# Reshaping a nanobody against a Mucispirillum response regulator

Our target is a response regulator from Mucispirillum, or possibly one domain of it.

Target sequence: MEAKKILVITNDDDVFAKLHFEFDANKYMLQRVSNPLLSVEVLNNNDYYAVVADLSMKEIYMVDMLNNIGFIHTNMPVVLLSSNITADDILLTYEFGFLEILPKDYKKGEVRKLIEEAVVNK

Starting nanobody: EVQLVESGGGLVQPGGSLRLSCAASDYTSRFPIVGWYRQAPGKGREFVAAIYRSGNTYYADSVKGRFTISRDNSKNTVYLQMNSLRAEDTAVYYCAAREAGFDGESYWGQGTQVTVSS

Predicted structure:
């Protein structure tokens, strides 16, 4: 009966609130981290079902954070959010194997569906 | 092993249209993204368009409004409809898919030549 933990890396209160509403609290527990550097510590000390990371924070440590997710959990489902999706952001998907990058005004339920449908094997 | 097969390239006049196809065995959650890239003579490979498994699409600025990426799940095929072609669109066009996960693989087709010339 232990809820599945979702790590949310964002300093945007509206992003976190939208995600919190989207996930069933009986099945999921959302944990927010506002500083990308702290995400490495929590990833090393916790088992997360998935990660949602907000690239709009414009922190210089975001690339390092993405690399660390990959080293710690090679098959971790990751969804990225951005206020302005660029060609370079699409290339990050190819580099790191994320499920998708979405605009922050994504259609309600879309992040949950991506995570629930993820099959990371073979 | 996944194989990507491009088709539909050719010679076309400026202002013309072509539709490229990328056929694969499966575009499931294993491949969250399929995209088109191109490489012109003497230049590096550049992003053209991508479609995510969700159906969301993205385009390079140089092709936005002229090119449309789409997917037919019943045929496991991704298309690139290219309209209003220009000489600068001349390139070898590659289809690429990426497996999910940090250690997943990228798969590339062999490429199809598009030449825009009067």

Every structure and outcome we discuss comes from a computer prediction, and none is measured at the bench.

## G101L and F102Q

We begin in the binder's CDR3, numbering each chain sequentially. Gly101 makes a backbone hydrogen bond with target Gly97, while Phe102 rests against target Gly70, Thr74 and Phe96.

The mutant ranks lower than the starting design, which stays as our reference, the best design so far. Leu101 reaches target Asn75, Pro77 and Lys122, and Gln102 bonds to the backbone of target His73 and Met76. However, binder Gly35 and Ala96 lose their hydrogen bonds to target Tyr94, which may outweigh those gains.

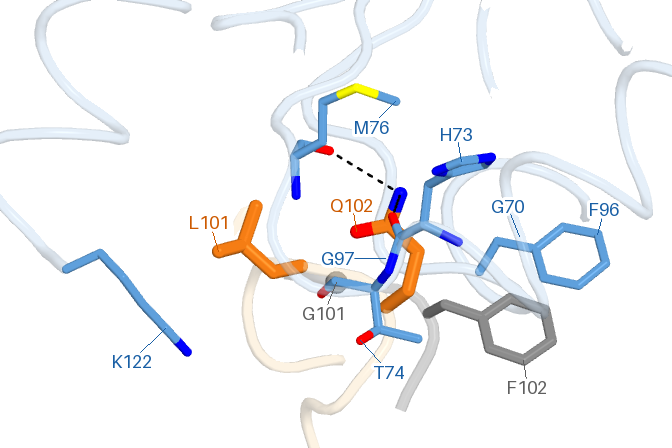
G101L and F102Q, with old side chains in gray, new ones in orange, and target residues including Thr74, Met76 and Gly97 in blue. Dashes in these pictures mark polar contacts in a single prediction; a bond that most other predictions lack is treated as absent in the text.

## P32N and G101L

Now we pair the same leucine with a CDR1 mutation at Pro32, which leans on target Leu99.

This mutant ranks higher, and both mutations enter the reference. Asn32 keeps the Leu99 contact and hydrogen-bonds to the backbone of target Phe98 and Leu99, which proline cannot do as a donor. Leu101 covers target Asn75 and Pro77. Either gain could help, and we cannot divide the credit.

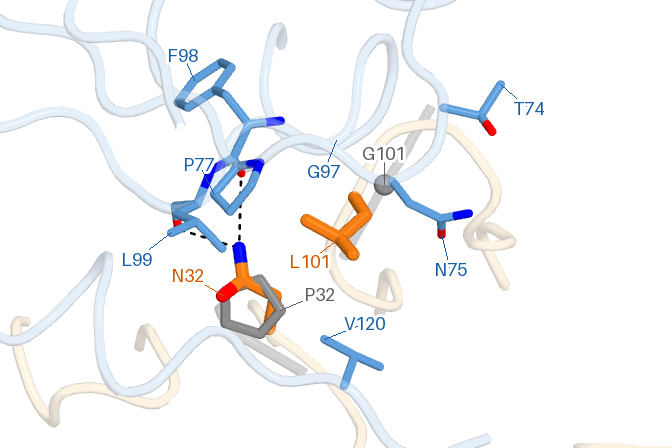
P32N and G101L beside target Asn75, Pro77, Phe98 and Leu99.

## F102L

Binder Phe102 now nestles among target Leu66, Ile69, Gly70, Thr74, Val78 and Phe96, with a backbone bond to Thr74. We try leucine.

The mutation is predicted to weaken binding, so phenylalanine stays. Leu102 touches only target Val78 and Phe98, and both it and binder Asp103 lack backbone bonds to Thr74. Being hydrophobic is apparently not enough here.

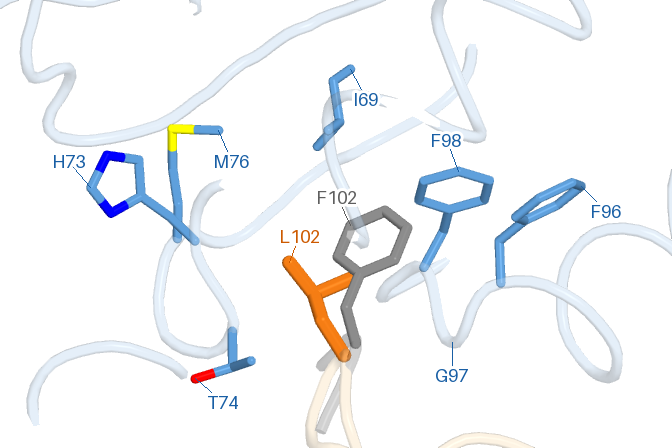
F102L near target Ile69, Thr74, Phe96 and Phe98.

## A50Q and G104Y

We enlarge two small binder residues. Ala50 in CDR2 just grazes target Ile90 and Tyr94, and Gly104 in CDR3 has no lasting contact.

The mutant ranks far lower and is dropped. The model cannot place it reliably, so we have no contacts to read. Glutamine might crowd the interface, or tyrosine might distort the loop.

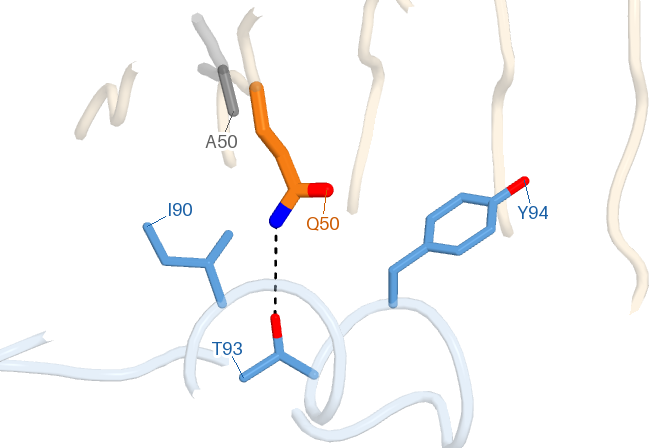
A50Q beside target Ile90, Thr93 and Tyr94.

## S106N

Ser106, in the binder's CDR3, hydrogen-bonds to the backbone of target Tyr94. We substitute asparagine.

The ranking hardly moves, and we keep serine. Asn106 makes the same bond, so one small polar side chain seems to stand in for another.

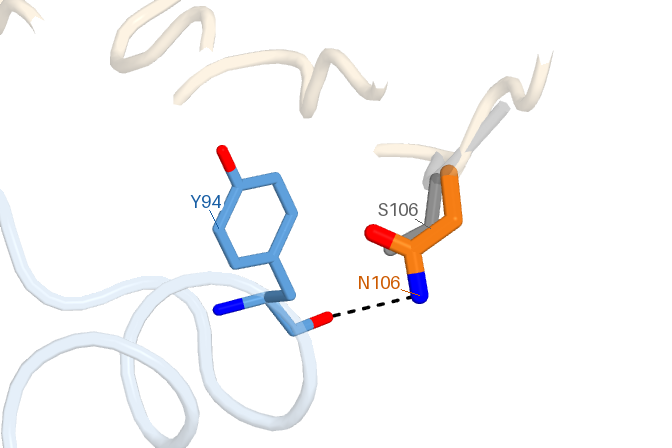
S106N next to target Tyr94.

## Y52L

In CDR2, binder Tyr52 lies against target Ile90, Thr93, Leu99 and Glu100, and hydrogen-bonds to Thr93. Here it becomes leucine.

Predicted binding weakens sharply, and the reference stands. No trustworthy pose emerges. Leucine lacks both the broad ring and the hydroxyl, and either loss could matter.

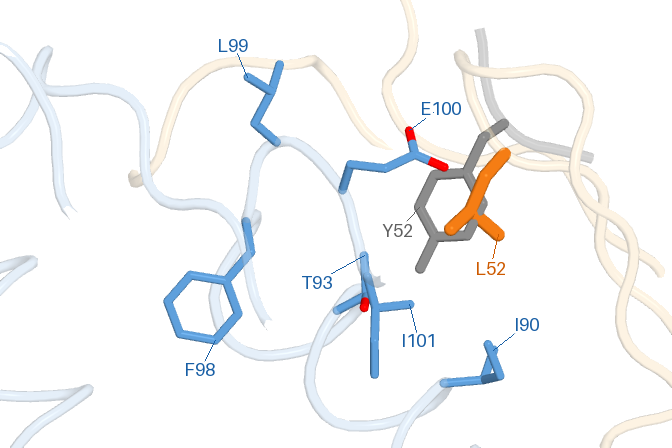
Y52L among target Ile90, Thr93, Leu99 and Glu100.

## Y52W and N56D

Next, that tyrosine becomes tryptophan, and nearby binder Asn56, which hydrogen-bonds to target Glu100 and Glu110, becomes aspartate.

We discard this mutant, which ranks far lower. Its placement is uncertain, leaving us only chemistry to reason from: aspartate would bring a negative charge toward the glutamates, and tryptophan may be too bulky.

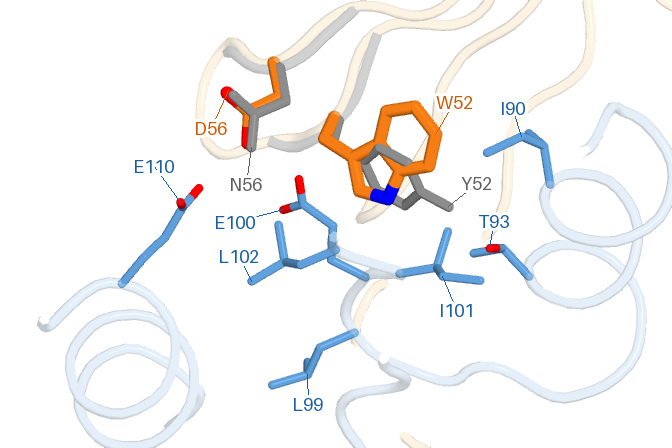
Y52W and N56D laid onto the earlier design's pose, with target Thr93, Glu100 and Glu110.

## G35A and F102I

Gly35, in the binder's CDR1, bonds through its backbone to target Tyr94. We make it alanine and put isoleucine in place of Phe102, which sits by target Gly70 and Thr74.

The pair is predicted to weaken binding greatly and is not kept. Ala35 holds no stable contact, Ile102 merely brushes Thr74, and binder Tyr37 leaves Tyr94. Both sites loosen, so we cannot blame one mutation.

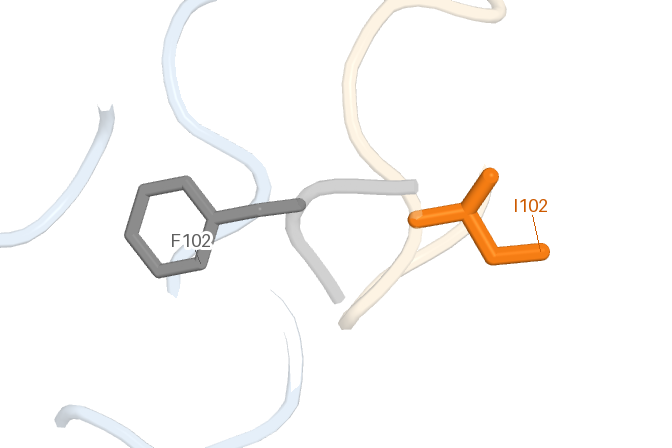
F102I, with the old binder laid onto the new pose.

## G35L

We return to binder Gly35 and its backbone bond with target Tyr94, this time trying leucine alone.

The mutant ranks higher and becomes the reference. Leu35 presses against Tyr94, although the backbone bond disappears and binder Tyr37 and Ser106 lose their hold on that residue. Leucine is probably long enough to supply useful hydrophobic contact with the ring.

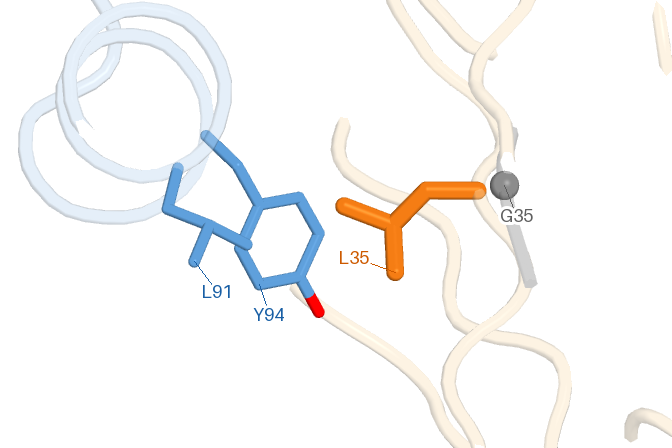
G35L beside target Leu91 and Tyr94.

## N56F and F102D

Binder Asn56 bonds to target Glu100 and Glu110, and Phe102 now touches target Leu66, Gly70, Val78 and Phe98. We make the first aromatic and the second acidic.

This mutant falls far lower in the ranking, so neither mutation survives. Phe56 gives up the glutamate bonds for contact with target Pro103, and Asp102 reaches only target Thr74. Lost hydrogen bonds and a charge near a largely nonpolar patch are both plausible costs.

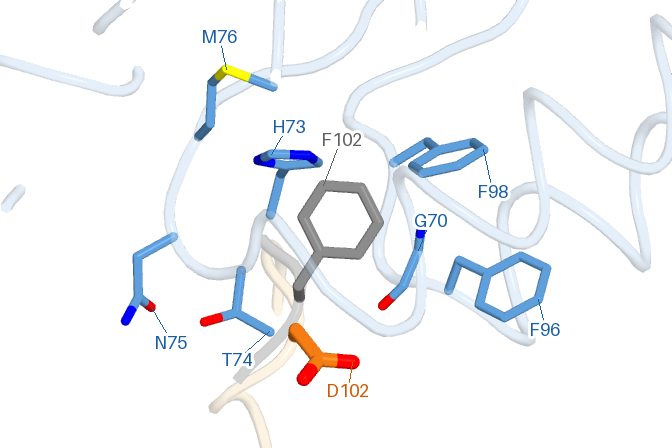
F102D near target Gly70, Thr74 and Phe98.

## S106W

Binder Ser106 now only skims target Tyr94. What does tryptophan do here?

The mutant ranks about level, and serine remains. Trp106 rests on Tyr94, and binder Arg98 gains a bond to the backbone of target Glu95. These added contacts do not explain the flat result.

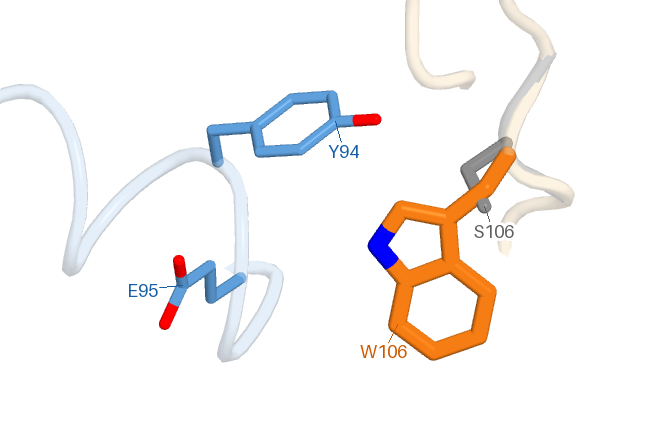
S106W beside target Tyr94 and Glu95.

## A96D

Ala96, at the base of the binder's CDR3, also touches target Tyr94. We introduce aspartate.

Predicted binding is essentially unchanged, and we retain alanine. Asp96 still meets Tyr94, while binder Phe102 slips off target Val78 and Phe98. The position seems to tolerate a charge without profiting from it.

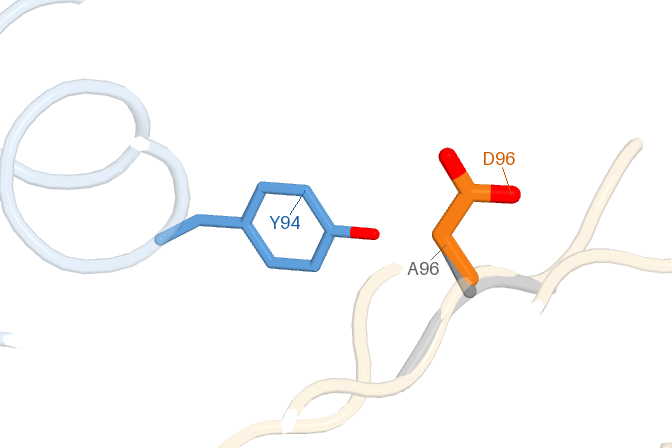
A96D against target Tyr94.

## R98L

Binder Arg98, in CDR3, lies along target Tyr94 and Gly97 and hydrogen-bonds to the Tyr94 backbone. It becomes leucine.

The mutant ranks far lower, so arginine stays. Leu98 touches the same residues but loses the hydrogen bond. Binder Phe102 shifts, and binder Leu101 loses its backbone bond to Gly97, suggesting that arginine helps hold the whole loop in place.

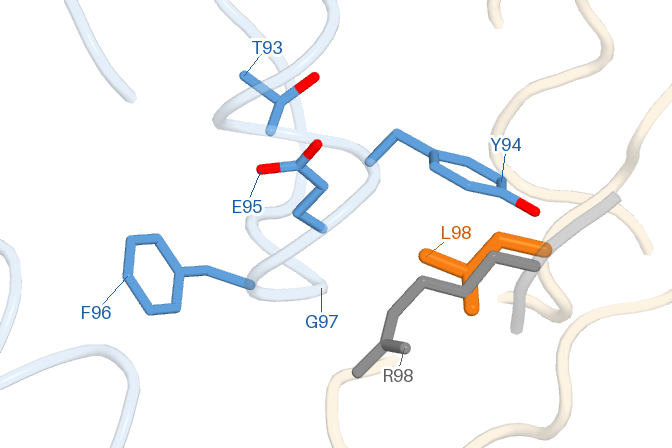
R98L beside target Tyr94, Glu95 and Gly97.

## F102Q

We revisit glutamine at binder position 102, now as a single mutation. The phenylalanine it replaces touches target Leu66, Gly70, Val78 and Phe98.

The mutation is predicted to strengthen binding and joins the reference. Gln102 lies against target Gly70, His73 and Thr74 and hydrogen-bonds to the backbone of Asn75 and Met76. A long, neutral amide probably suits this stretch of backbone. Our first mutant also had Leu101 and Gln102 but lacked Asn32 and Leu35, so the background appears to matter.

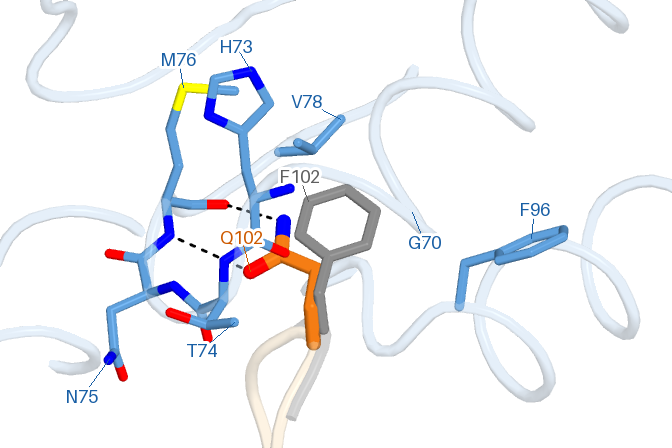
F102Q among target Gly70, His73, Thr74, Asn75 and Met76.

## L101N

Binder Leu101 covers target Asn75, Pro77 and Lys122 and bonds through its backbone to Gly97. We swap in asparagine, similar in size but polar.

This ranks lower, and leucine is retained. Asn101 makes no persistent contact, and neighboring Gln102 loses target His73. Leucine's nonpolar surface likely helps seat the loop.

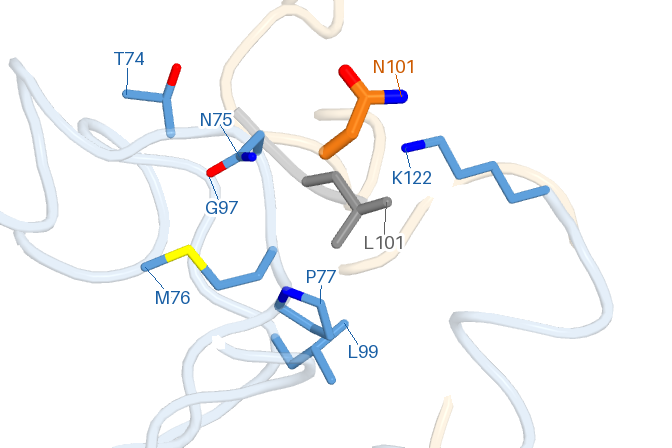
L101N near target Asn75, Pro77, Gly97 and Lys122.

## N32S and L101G

Binder Asn32 bonds to the backbone of target Phe98 and Leu99. We shorten it to serine and return Leu101, over target Pro77, to glycine.

Together they are predicted to weaken binding, and the reference holds. Ser32 scarcely reaches its partners, and Gly101 keeps only the backbone bond to target Gly97. Lost reach at either site could be responsible.

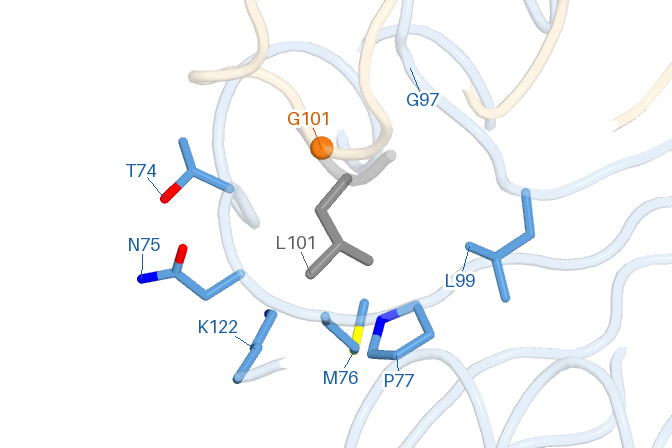
L101G near target Asn75, Pro77 and Gly97.

## Y58E and S106G

Tyr58, in the binder's CDR2, rests on target Ile85 and Ile90 and bonds to the backbone of target Ile101. It becomes glutamate, while Ser106, at the edge of target Tyr94, becomes glycine.

The mutant ranks lower and is set aside. Glu58 retains only Ile90, Gly106 still skims Tyr94, and binder Tyr52 loses its bond to target Thr93. Since position 106 has tolerated other changes, Y58E is the likelier cause, though it is not tested alone.

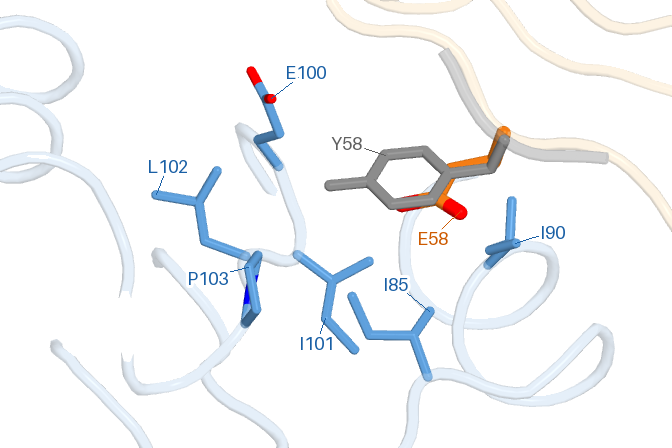
Y58E beside target Ile85, Ile90 and Ile101.

## L101G and Q102M

We strip binder Leu101 of the side chain covering target Pro77, and replace Gln102, bonded to the backbone of target Asn75 and Met76, with methionine.

Predicted binding weakens, so we keep neither. Met102 touches target Gly70, Thr74 and Phe96 and makes a backbone bond with Thr74, but it has no amide to reproduce glutamine's bonds. Gly101 retains only its bond to target Gly97. Both losses may contribute.

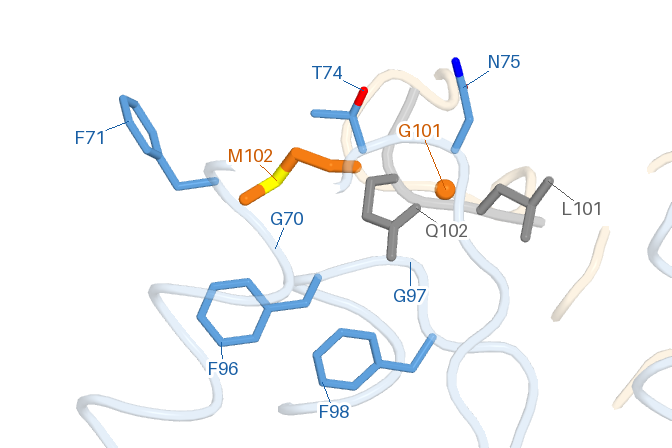
L101G and Q102M near target Gly70, Thr74, Phe96 and Gly97.

## Y52L on the current reference

Binder Tyr52 still bonds to target Thr93 and touches Leu99 and Glu100. We try leucine again in this newer background.

Once more the mutant ranks far lower, and tyrosine stays. This time we have a pose, in which Leu52 touches only Glu100. That supports the inference that the ring and hydroxyl help anchor CDR2.

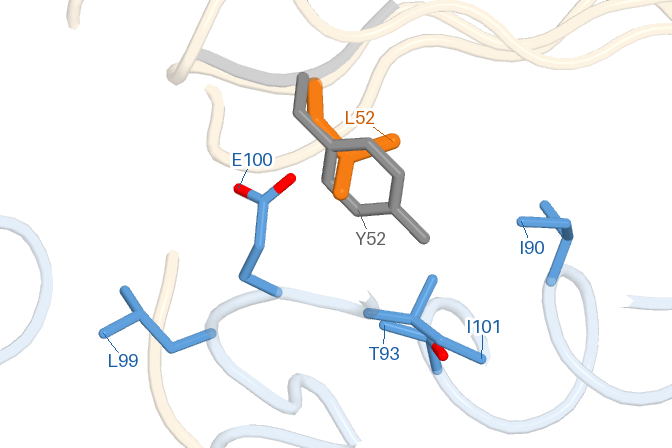
Y52L beside target Thr93, Leu99 and Glu100.

## What this target wants from a binder

Our best design carries P32N, G35L, G101L and F102Q. It ranks far higher than the start, and its interface is predicted with confidence.

Final nanobody: EVQLVESGGGLVQPGGSLRLSCAASDYTSRFNIVLWYRQAPGKGREFVAAIYRSGNTYYADSVKGRFTISRDNSKNTVYLQMNSLRAEDTAVYYCAAREALQDGESYWGQGTQVTVSS

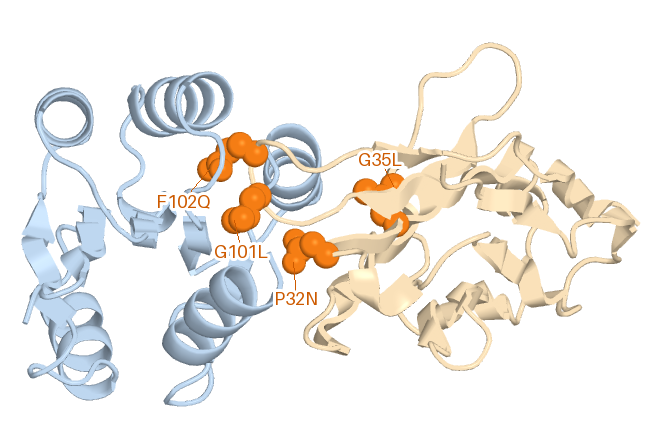
The final complex, with the target in pale blue, the binder in pale orange, and side chains that differ from the start as orange spheres.

The predictions favor surrounding target Tyr94, with leucine at binder position 35 against its ring and arginine at 98 bonding to its backbone. In CDR2, they favor tyrosine at 52 for target Thr93, and probably tyrosine at 58 for the nearby isoleucines and a neutral hydrogen-bond donor at 56 for the glutamates.

They also favor amides that reach the target's backbone: glutamine at binder position 102, in this background, and probably asparagine at 32. Position 101 does best with hydrophobic leucine over target Pro77, while 96 and 106 appear forgiving.

They disfavor leucine at binder positions 52, 98 or 102, and asparagine at 101. Acidic residues at 56, 58 or 102 and bulk at 50 or 104 also look risky, although we see those only in paired mutations.